# Fitting a Helical Minibinder to a DUF4258 Domain

The target is a DUF4258 domain-containing protein from the Parcubacteria group. Its binding site poses a mixed chemical problem. One helix offers basic and polar side chains: H8, K11, R12, E15 and R16. The neighbouring strands mix charge (R32, E36, E53) with aromatic and apolar groups (F34, M40, Y42, V55, I66, Y69, F70). A loop adds the acidic pair D49 and D50, and L71 gives a greasy spot at the chain's end. A binder has to answer basic, acidic and apolar patches that lie close together.

Target sequence: MSIIFTIHAKKRMIERGISRNDVEKCITNPSRIFVESEKMRYFQKSFSDDTLEVVAETRGRHYIIITAYFL

The starting binder is an 89-residue helical minibinder. Its helix 1 runs past the target's basic helix and strands, while helix 2 places R53, K57 and R61 near the acidic loop.

Starting binder sequence: GDEEDELEEEEESAADLRALIAMYRGIMQFLDETLAERLRGLSGARKRAVLERKREKFRRRLHAYPPEHRAIVEAYYKAASERMEALAR

Nothing here was measured: the structures are computed, and a model judged each change in binding from the predicted interface. Each mutant below was compared with the template, the best design up to that point.

## E12Q/A15P

The E12Q/A15P mutant replaced two residues near the start of the binder's helix 1, and its predicted binding was about the same as the template's. E12 had rested against the target's H8, and A15 had only grazed I66. Neither Q12 nor P15 kept a steady contact, although the binder's Q29 now touched F34. The contacts do not show why so little changed overall. The template stayed as it was.

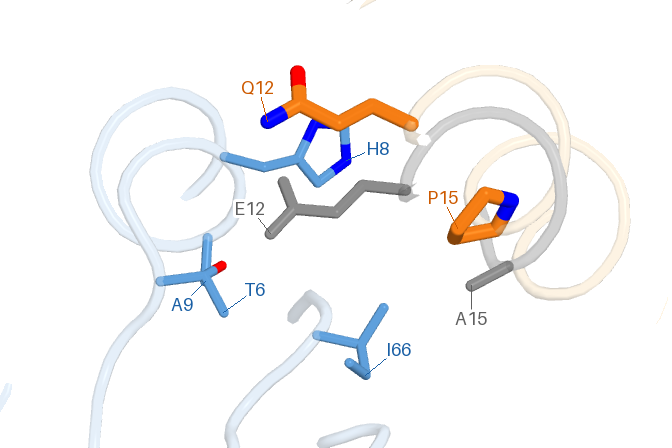
Close-up of E12Q/A15P near target residues T6, H8, A9 and I66, with old side chains gray, new ones orange and the target's residues blue. In every panel, a dashed line is a polar contact in that particular model; the text follows the consensus of the predictions, so the two can differ.

## R18F

The R18F mutation, in binder helix 1, was predicted to strengthen binding. R18 had formed a salt bridge with the target's E36. F18 gave that up and instead lay against M40 and V55. A likely reason is that a large aromatic side chain suits these apolar neighbours better than a charged one. R18F was carried forward into the template.

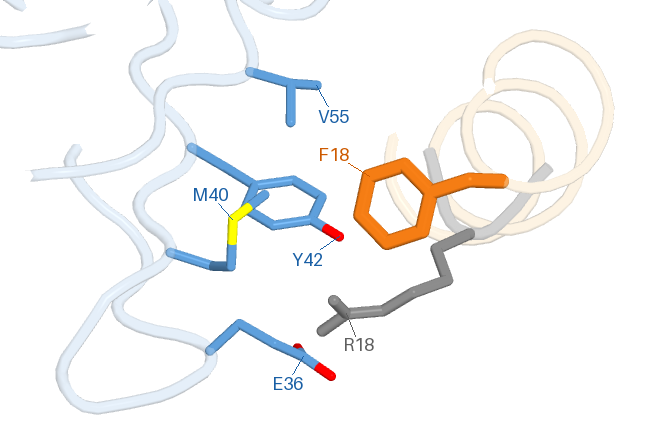
Close-up of R18F near target residues E36, M40, Y42 and V55.

## F30A

With F30A, further along helix 1, predicted binding was weaker. F30 had sat against the target's T51; A30 touched L71 instead, and the binder's F18 lost its contact with M40. Alanine offers far less apolar surface than phenylalanine, which probably accounts for at least part of the loss. F30 was kept.

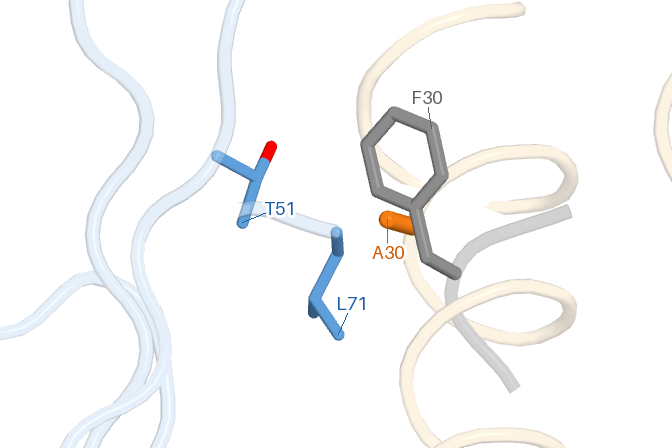
Close-up of F30A near target residues T51 and L71.

## K54F

The K54F mutant, altered in binder helix 2, was predicted to bind about as well as the template. The side chain of K54 had hydrogen-bonded to the backbone of the target's L71, while F54 made apolar contact with the same residue. The whole binder also shifted in the model: F30 lost T51, E37 gained a salt bridge with R32, and K57 exchanged a hydrogen bond to the backbone of D49 for one to the backbone of L71. With so much moving at once, the even result cannot be pinned on residue 54 alone. The template kept K54.

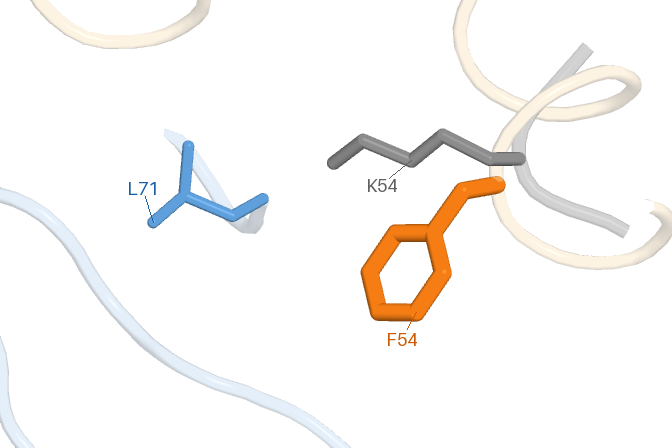
Close-up of K54F near target residue L71, with the old binder laid onto the new pose.

## R25P

R25P, in the middle of helix 1, was predicted to bind far worse. In the template, R25 formed a salt bridge with the target's E36 and a hydrogen bond to Y42. For the mutant, the model could not settle on a reliable arrangement, so its individual contacts cannot be read. Proline fits poorly inside a helix, and that may be why the prediction collapsed. R25 stayed.

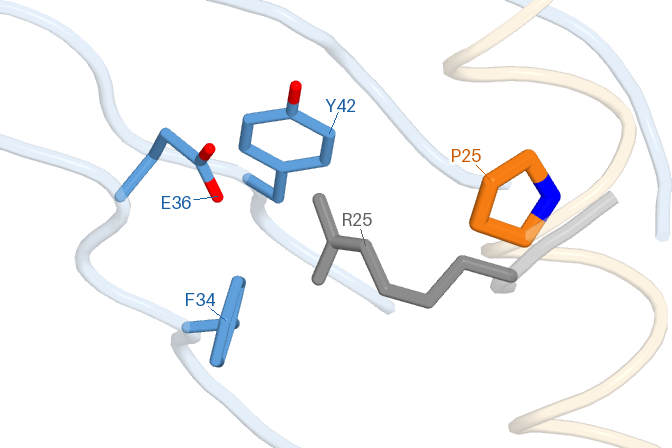
Close-up of R25P near target residues F34, E36 and Y42, with the mutant laid onto the earlier design's pose.

## E12H

The E12H mutation returned to the start of helix 1, and predicted binding was essentially unchanged. E12 had rested on the target's H8 and paired with K11 in a salt bridge. H12 made only marginal contact with both. Losing a favourable charge pair might be expected to cost something, and the contacts do not explain why it did not. The template kept E12.

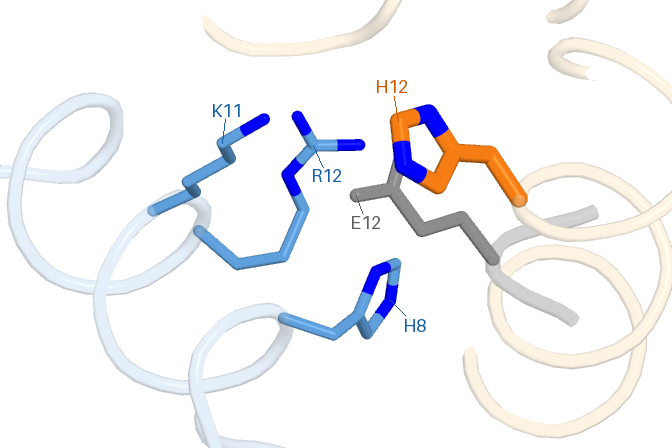
Close-up of E12H near target residues H8, K11 and R12.

## R25M

The R25M mutant was predicted to bind worse. Unlike proline, methionine is at home in a helix, so this was a gentler test of the side chain itself. M25 held no steady contact with the target, and the links from R25 to E36 and Y42 were gone. Methionine has no charge to offer E36, which probably explains the loss. R25 was retained.

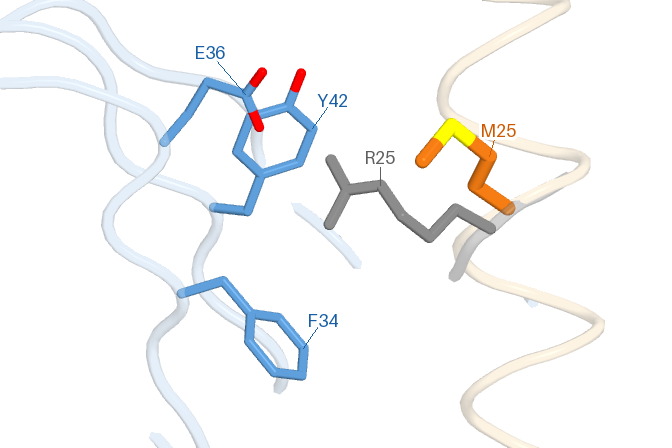
Close-up of R25M near target residues F34, E36 and Y42.

## A19I

Predicted binding was weaker with A19I, a mutation in helix 1. A19 had touched the target's T67; I19 touched T67 and also Y69. More contact therefore came with a worse prediction, which the contacts alone do not explain. One possibility is that the bulkier side chain fits poorly here. A19 remained in the template.

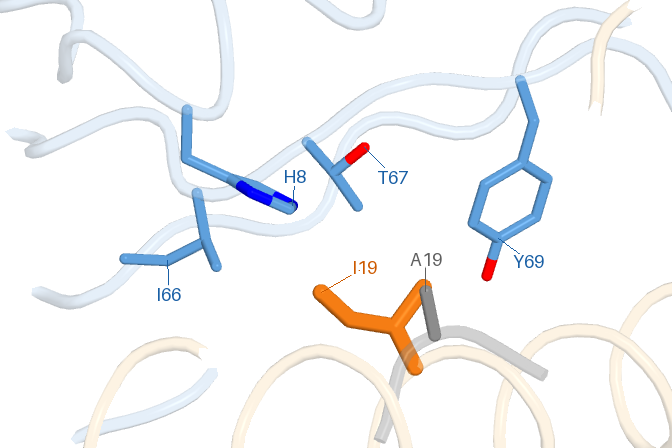
Close-up of A19I near target residues H8, I66, T67 and Y69.

## E12K/G26L

The E12K/G26L mutant, with both mutations in helix 1, was predicted to bind far worse. E12 had contacted H8 and K11, while G26 had lightly brushed Q44, E53 and L71. No reliable arrangement emerged for the mutant. K12 would bring positive charge towards a basic part of the target, and L26 would add bulk where there had been none. Either could have done the harm, and this mutant cannot separate them. Neither mutation was kept.

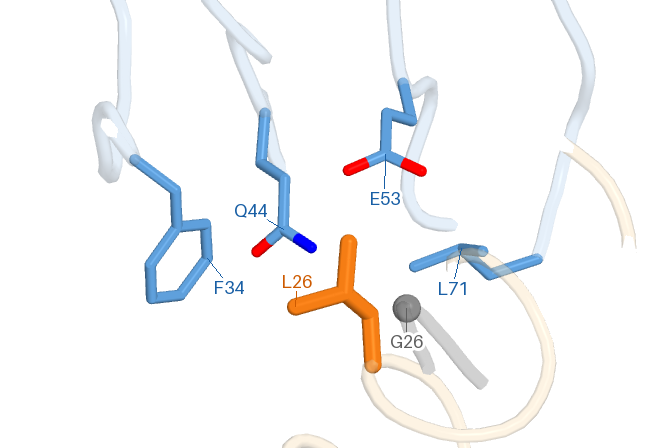
Close-up of G26L, from the E12K/G26L mutant, near target residues F34, Q44, E53 and L71.

## E12H/M23F

The E12H/M23F mutant, again changed twice in helix 1, was predicted to bind worse. H12 only grazed H8. F23 kept M23's backbone hydrogen bond to the target's Y69 and its packing there, and it also reached L71, while the binder's I27 lost L71. Since E12H alone had made almost no difference, M23F is the likelier source of the loss, perhaps because the larger ring displaced I27. The template kept E12 and M23.

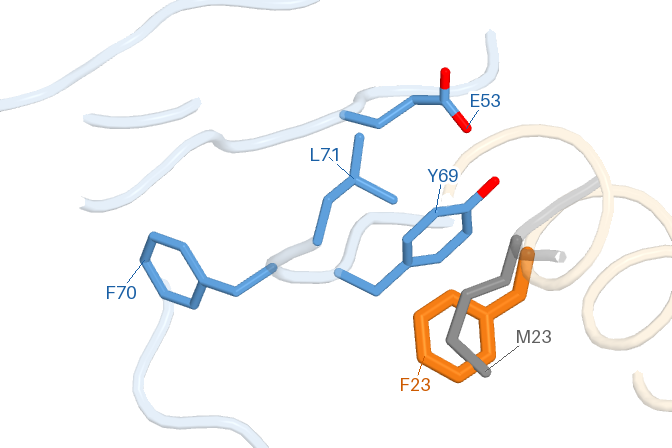
Close-up of M23F, from the E12H/M23F mutant, near target residues E53, Y69, F70 and L71.

## M23Q

M23Q left predicted binding about level with the template. Q23 preserved both the backbone hydrogen bond to Y69 and the side-chain contact with it, and the binder's D16 gained a contact with H8. Glutamine is similar in length to methionine, which may be why the swap was tolerated despite its greater polarity. M23 stayed in place.

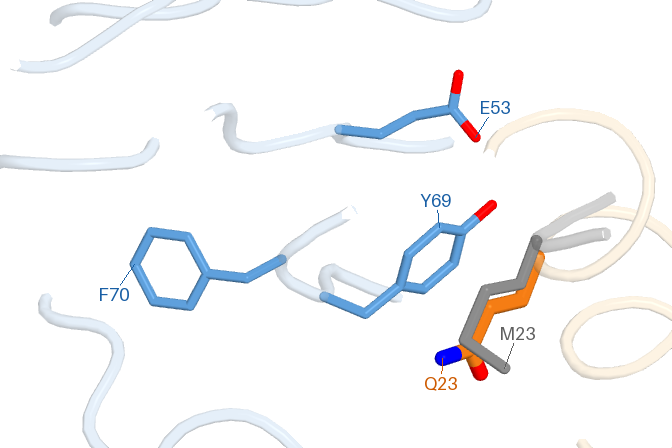
Close-up of M23Q near target residues E53, Y69 and F70.

## Q29K

The Q29K mutation, in the later part of helix 1, was predicted to weaken binding. Q29 had lain against the target's R32, whereas K29 lay against F34. Nearby, T34 gained a hydrogen bond and E37 a salt bridge with R32, but E12 lost its contact with H8. A second positive charge near R32 is a plausible cause of the weaker prediction. Q29 was kept.

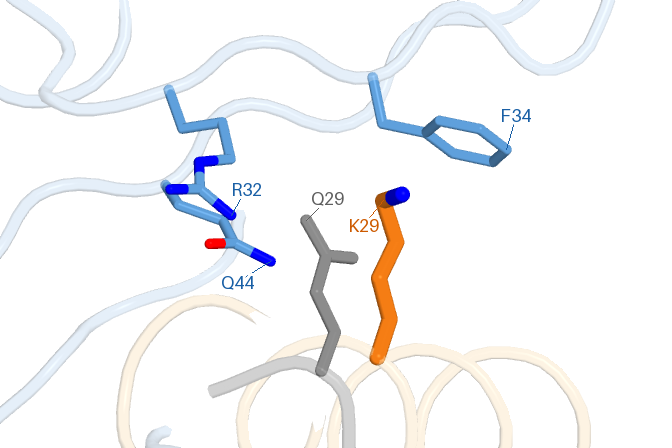
Close-up of Q29K near target residues R32, F34 and Q44.

## Q29R/F58L

The Q29R/F58L mutant, changed in helix 1 and helix 2, was predicted to bind worse. R29, like K29 before it, left R32 for F34. Residue 58 made only slight contact with L71 both before and after. Elsewhere, M23 lost its backbone hydrogen bond to Y69, while D16 gained contact with H8. The result agrees with the idea that positive charge suits position 29 poorly, but F58L was never tested alone. Both original residues stayed.

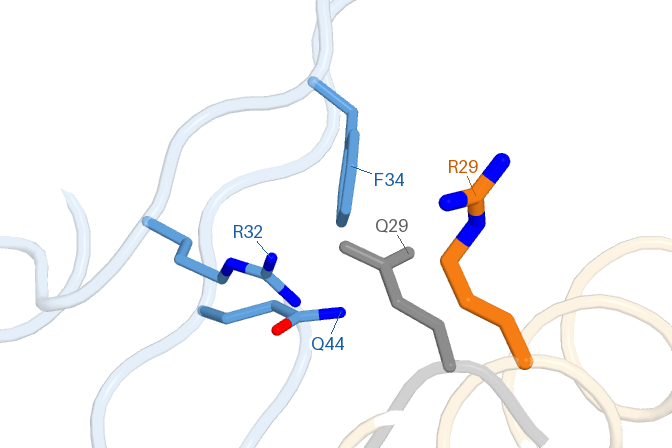
Close-up of Q29R, from the Q29R/F58L mutant, near target residues R32, F34 and Q44.

## D16E

D16E, near the start of helix 1, was predicted to bind about as well as the template. D16 had formed a salt bridge with the target's R12, and E16 formed it too. Both side chains are acidic, so the key charge pairing survived the extra length. The template kept D16.

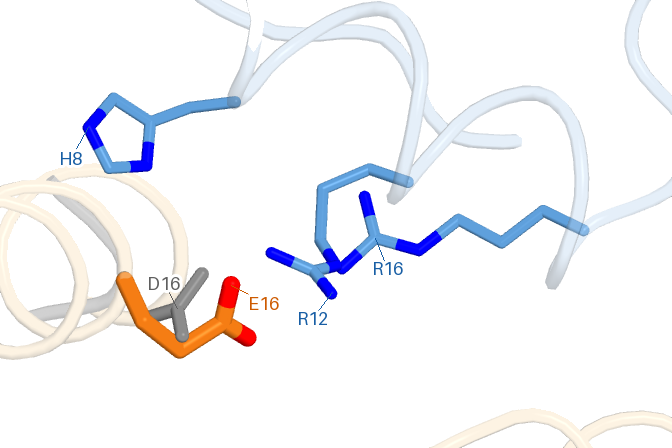
Close-up of D16E near target residues H8, R12 and R16.

## A15E

The A15E mutation was predicted to strengthen binding. A15, in helix 1, had lain against the target's H8; E15 kept that contact and added a hydrogen bond to the same residue. The longer, polar side chain probably makes fuller use of H8 than alanine can. A15E joined R18F in the template.

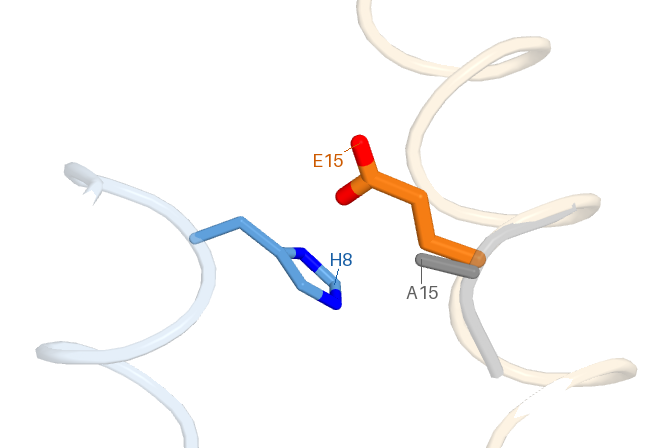
Close-up of A15E near target residue H8.

## K54R

K54R, in helix 2, made no real difference to predicted binding. R54 kept the side-chain hydrogen bond to the backbone of L71 that K54 had made. Both residues are long and positively charged, which fits the even result. K54 stayed.

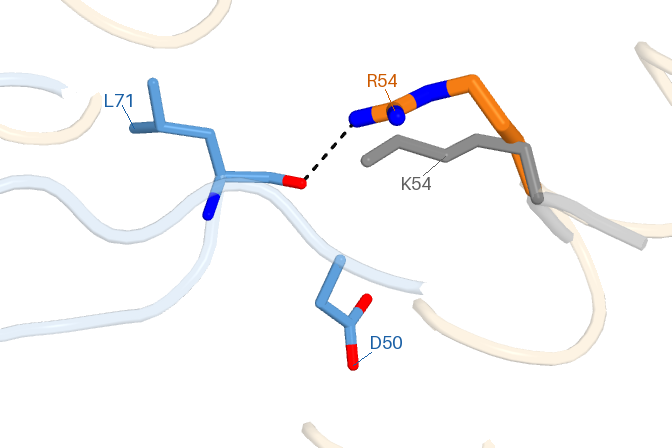
Close-up of K54R near target residues D50 and L71.

## E15Q/T34V

The E15Q/T34V mutant, with both mutations in helix 1, had stronger predicted binding than the template. Q15 still rested on H8 but lost the hydrogen bond E15 had made. T34 had held no steady contact, while V34 lay against the target's R32, and the neighbouring E33 lost its salt bridge with R32. The new V34 contact may have helped, but the mutations were not tested separately, so neither can take the credit. Both were carried forward.

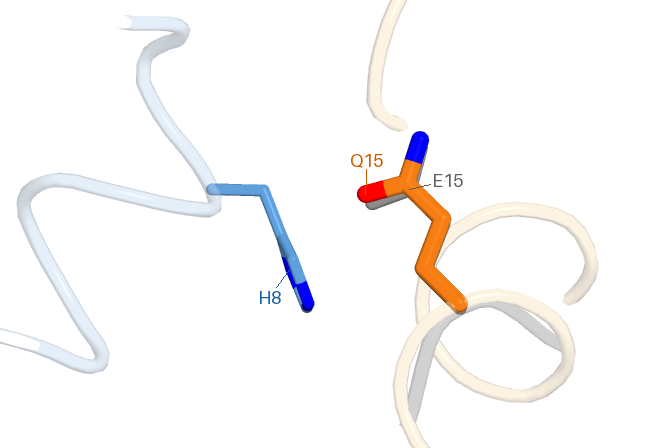
Close-up of E15Q, from the E15Q/T34V mutant, near target residue H8.

## The final design

The E15Q/T34V mutant was the best design overall. It differs from the starting binder by A15Q, R18F and T34V, and its predicted binding is far stronger.

Final binder sequence: GDEEDELEEEEESAQDLFALIAMYRGIMQFLDEVLAERLRGLSGARKRAVLERKREKFRRRLHAYPPEHRAIVEAYYKAASERMEALAR

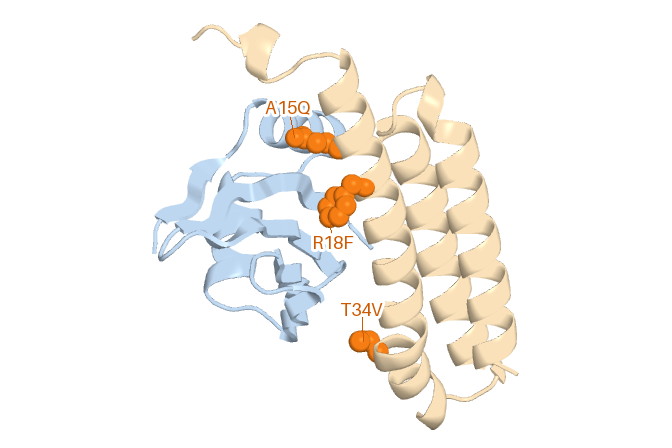
The whole final complex, with the target pale blue, the binder pale orange and the side chains that differ from the start shown as orange spheres.

## What this target wants from a binder

Against the target's basic helix, the predictions favor polar or acidic side chains. Position 16 accepted either acid, both pairing with R12. At position 15, glutamate was predicted to beat alanine, and glutamine also did well, though only alongside T34V. Position 12 was forgiving of histidine; lysine there appeared only in a failed pair, so it is a risk rather than a proven fault.

Along the strands, the predictions favor phenylalanine at 18, beside M40 and V55, and at 30, near T51 and L71. They favor arginine at 25, facing E36. Small alanine looked better than isoleucine at 19. Position 23 tolerated methionine or glutamine, while phenylalanine looked doubtful. At 29, neutral glutamine is the safer choice near R32, since lysine was predicted to be worse and arginine was too, in a pair. Valine at 34 is promising but unproven alone.

In helix 2, position 54 tolerated lysine, arginine and even phenylalanine, though the last moved the binder. R53, K57 and R61 form salt bridges with the acidic loop in the final model. They were never varied, so keeping their positive charge is a sensible inference, not a tested result.

The main things to avoid are proline in the middle of helix 1, the loss of the charge at 25, and added positive charge near R32. Extra contact is no guarantee either: A19I touched more of the target and was still predicted to bind worse.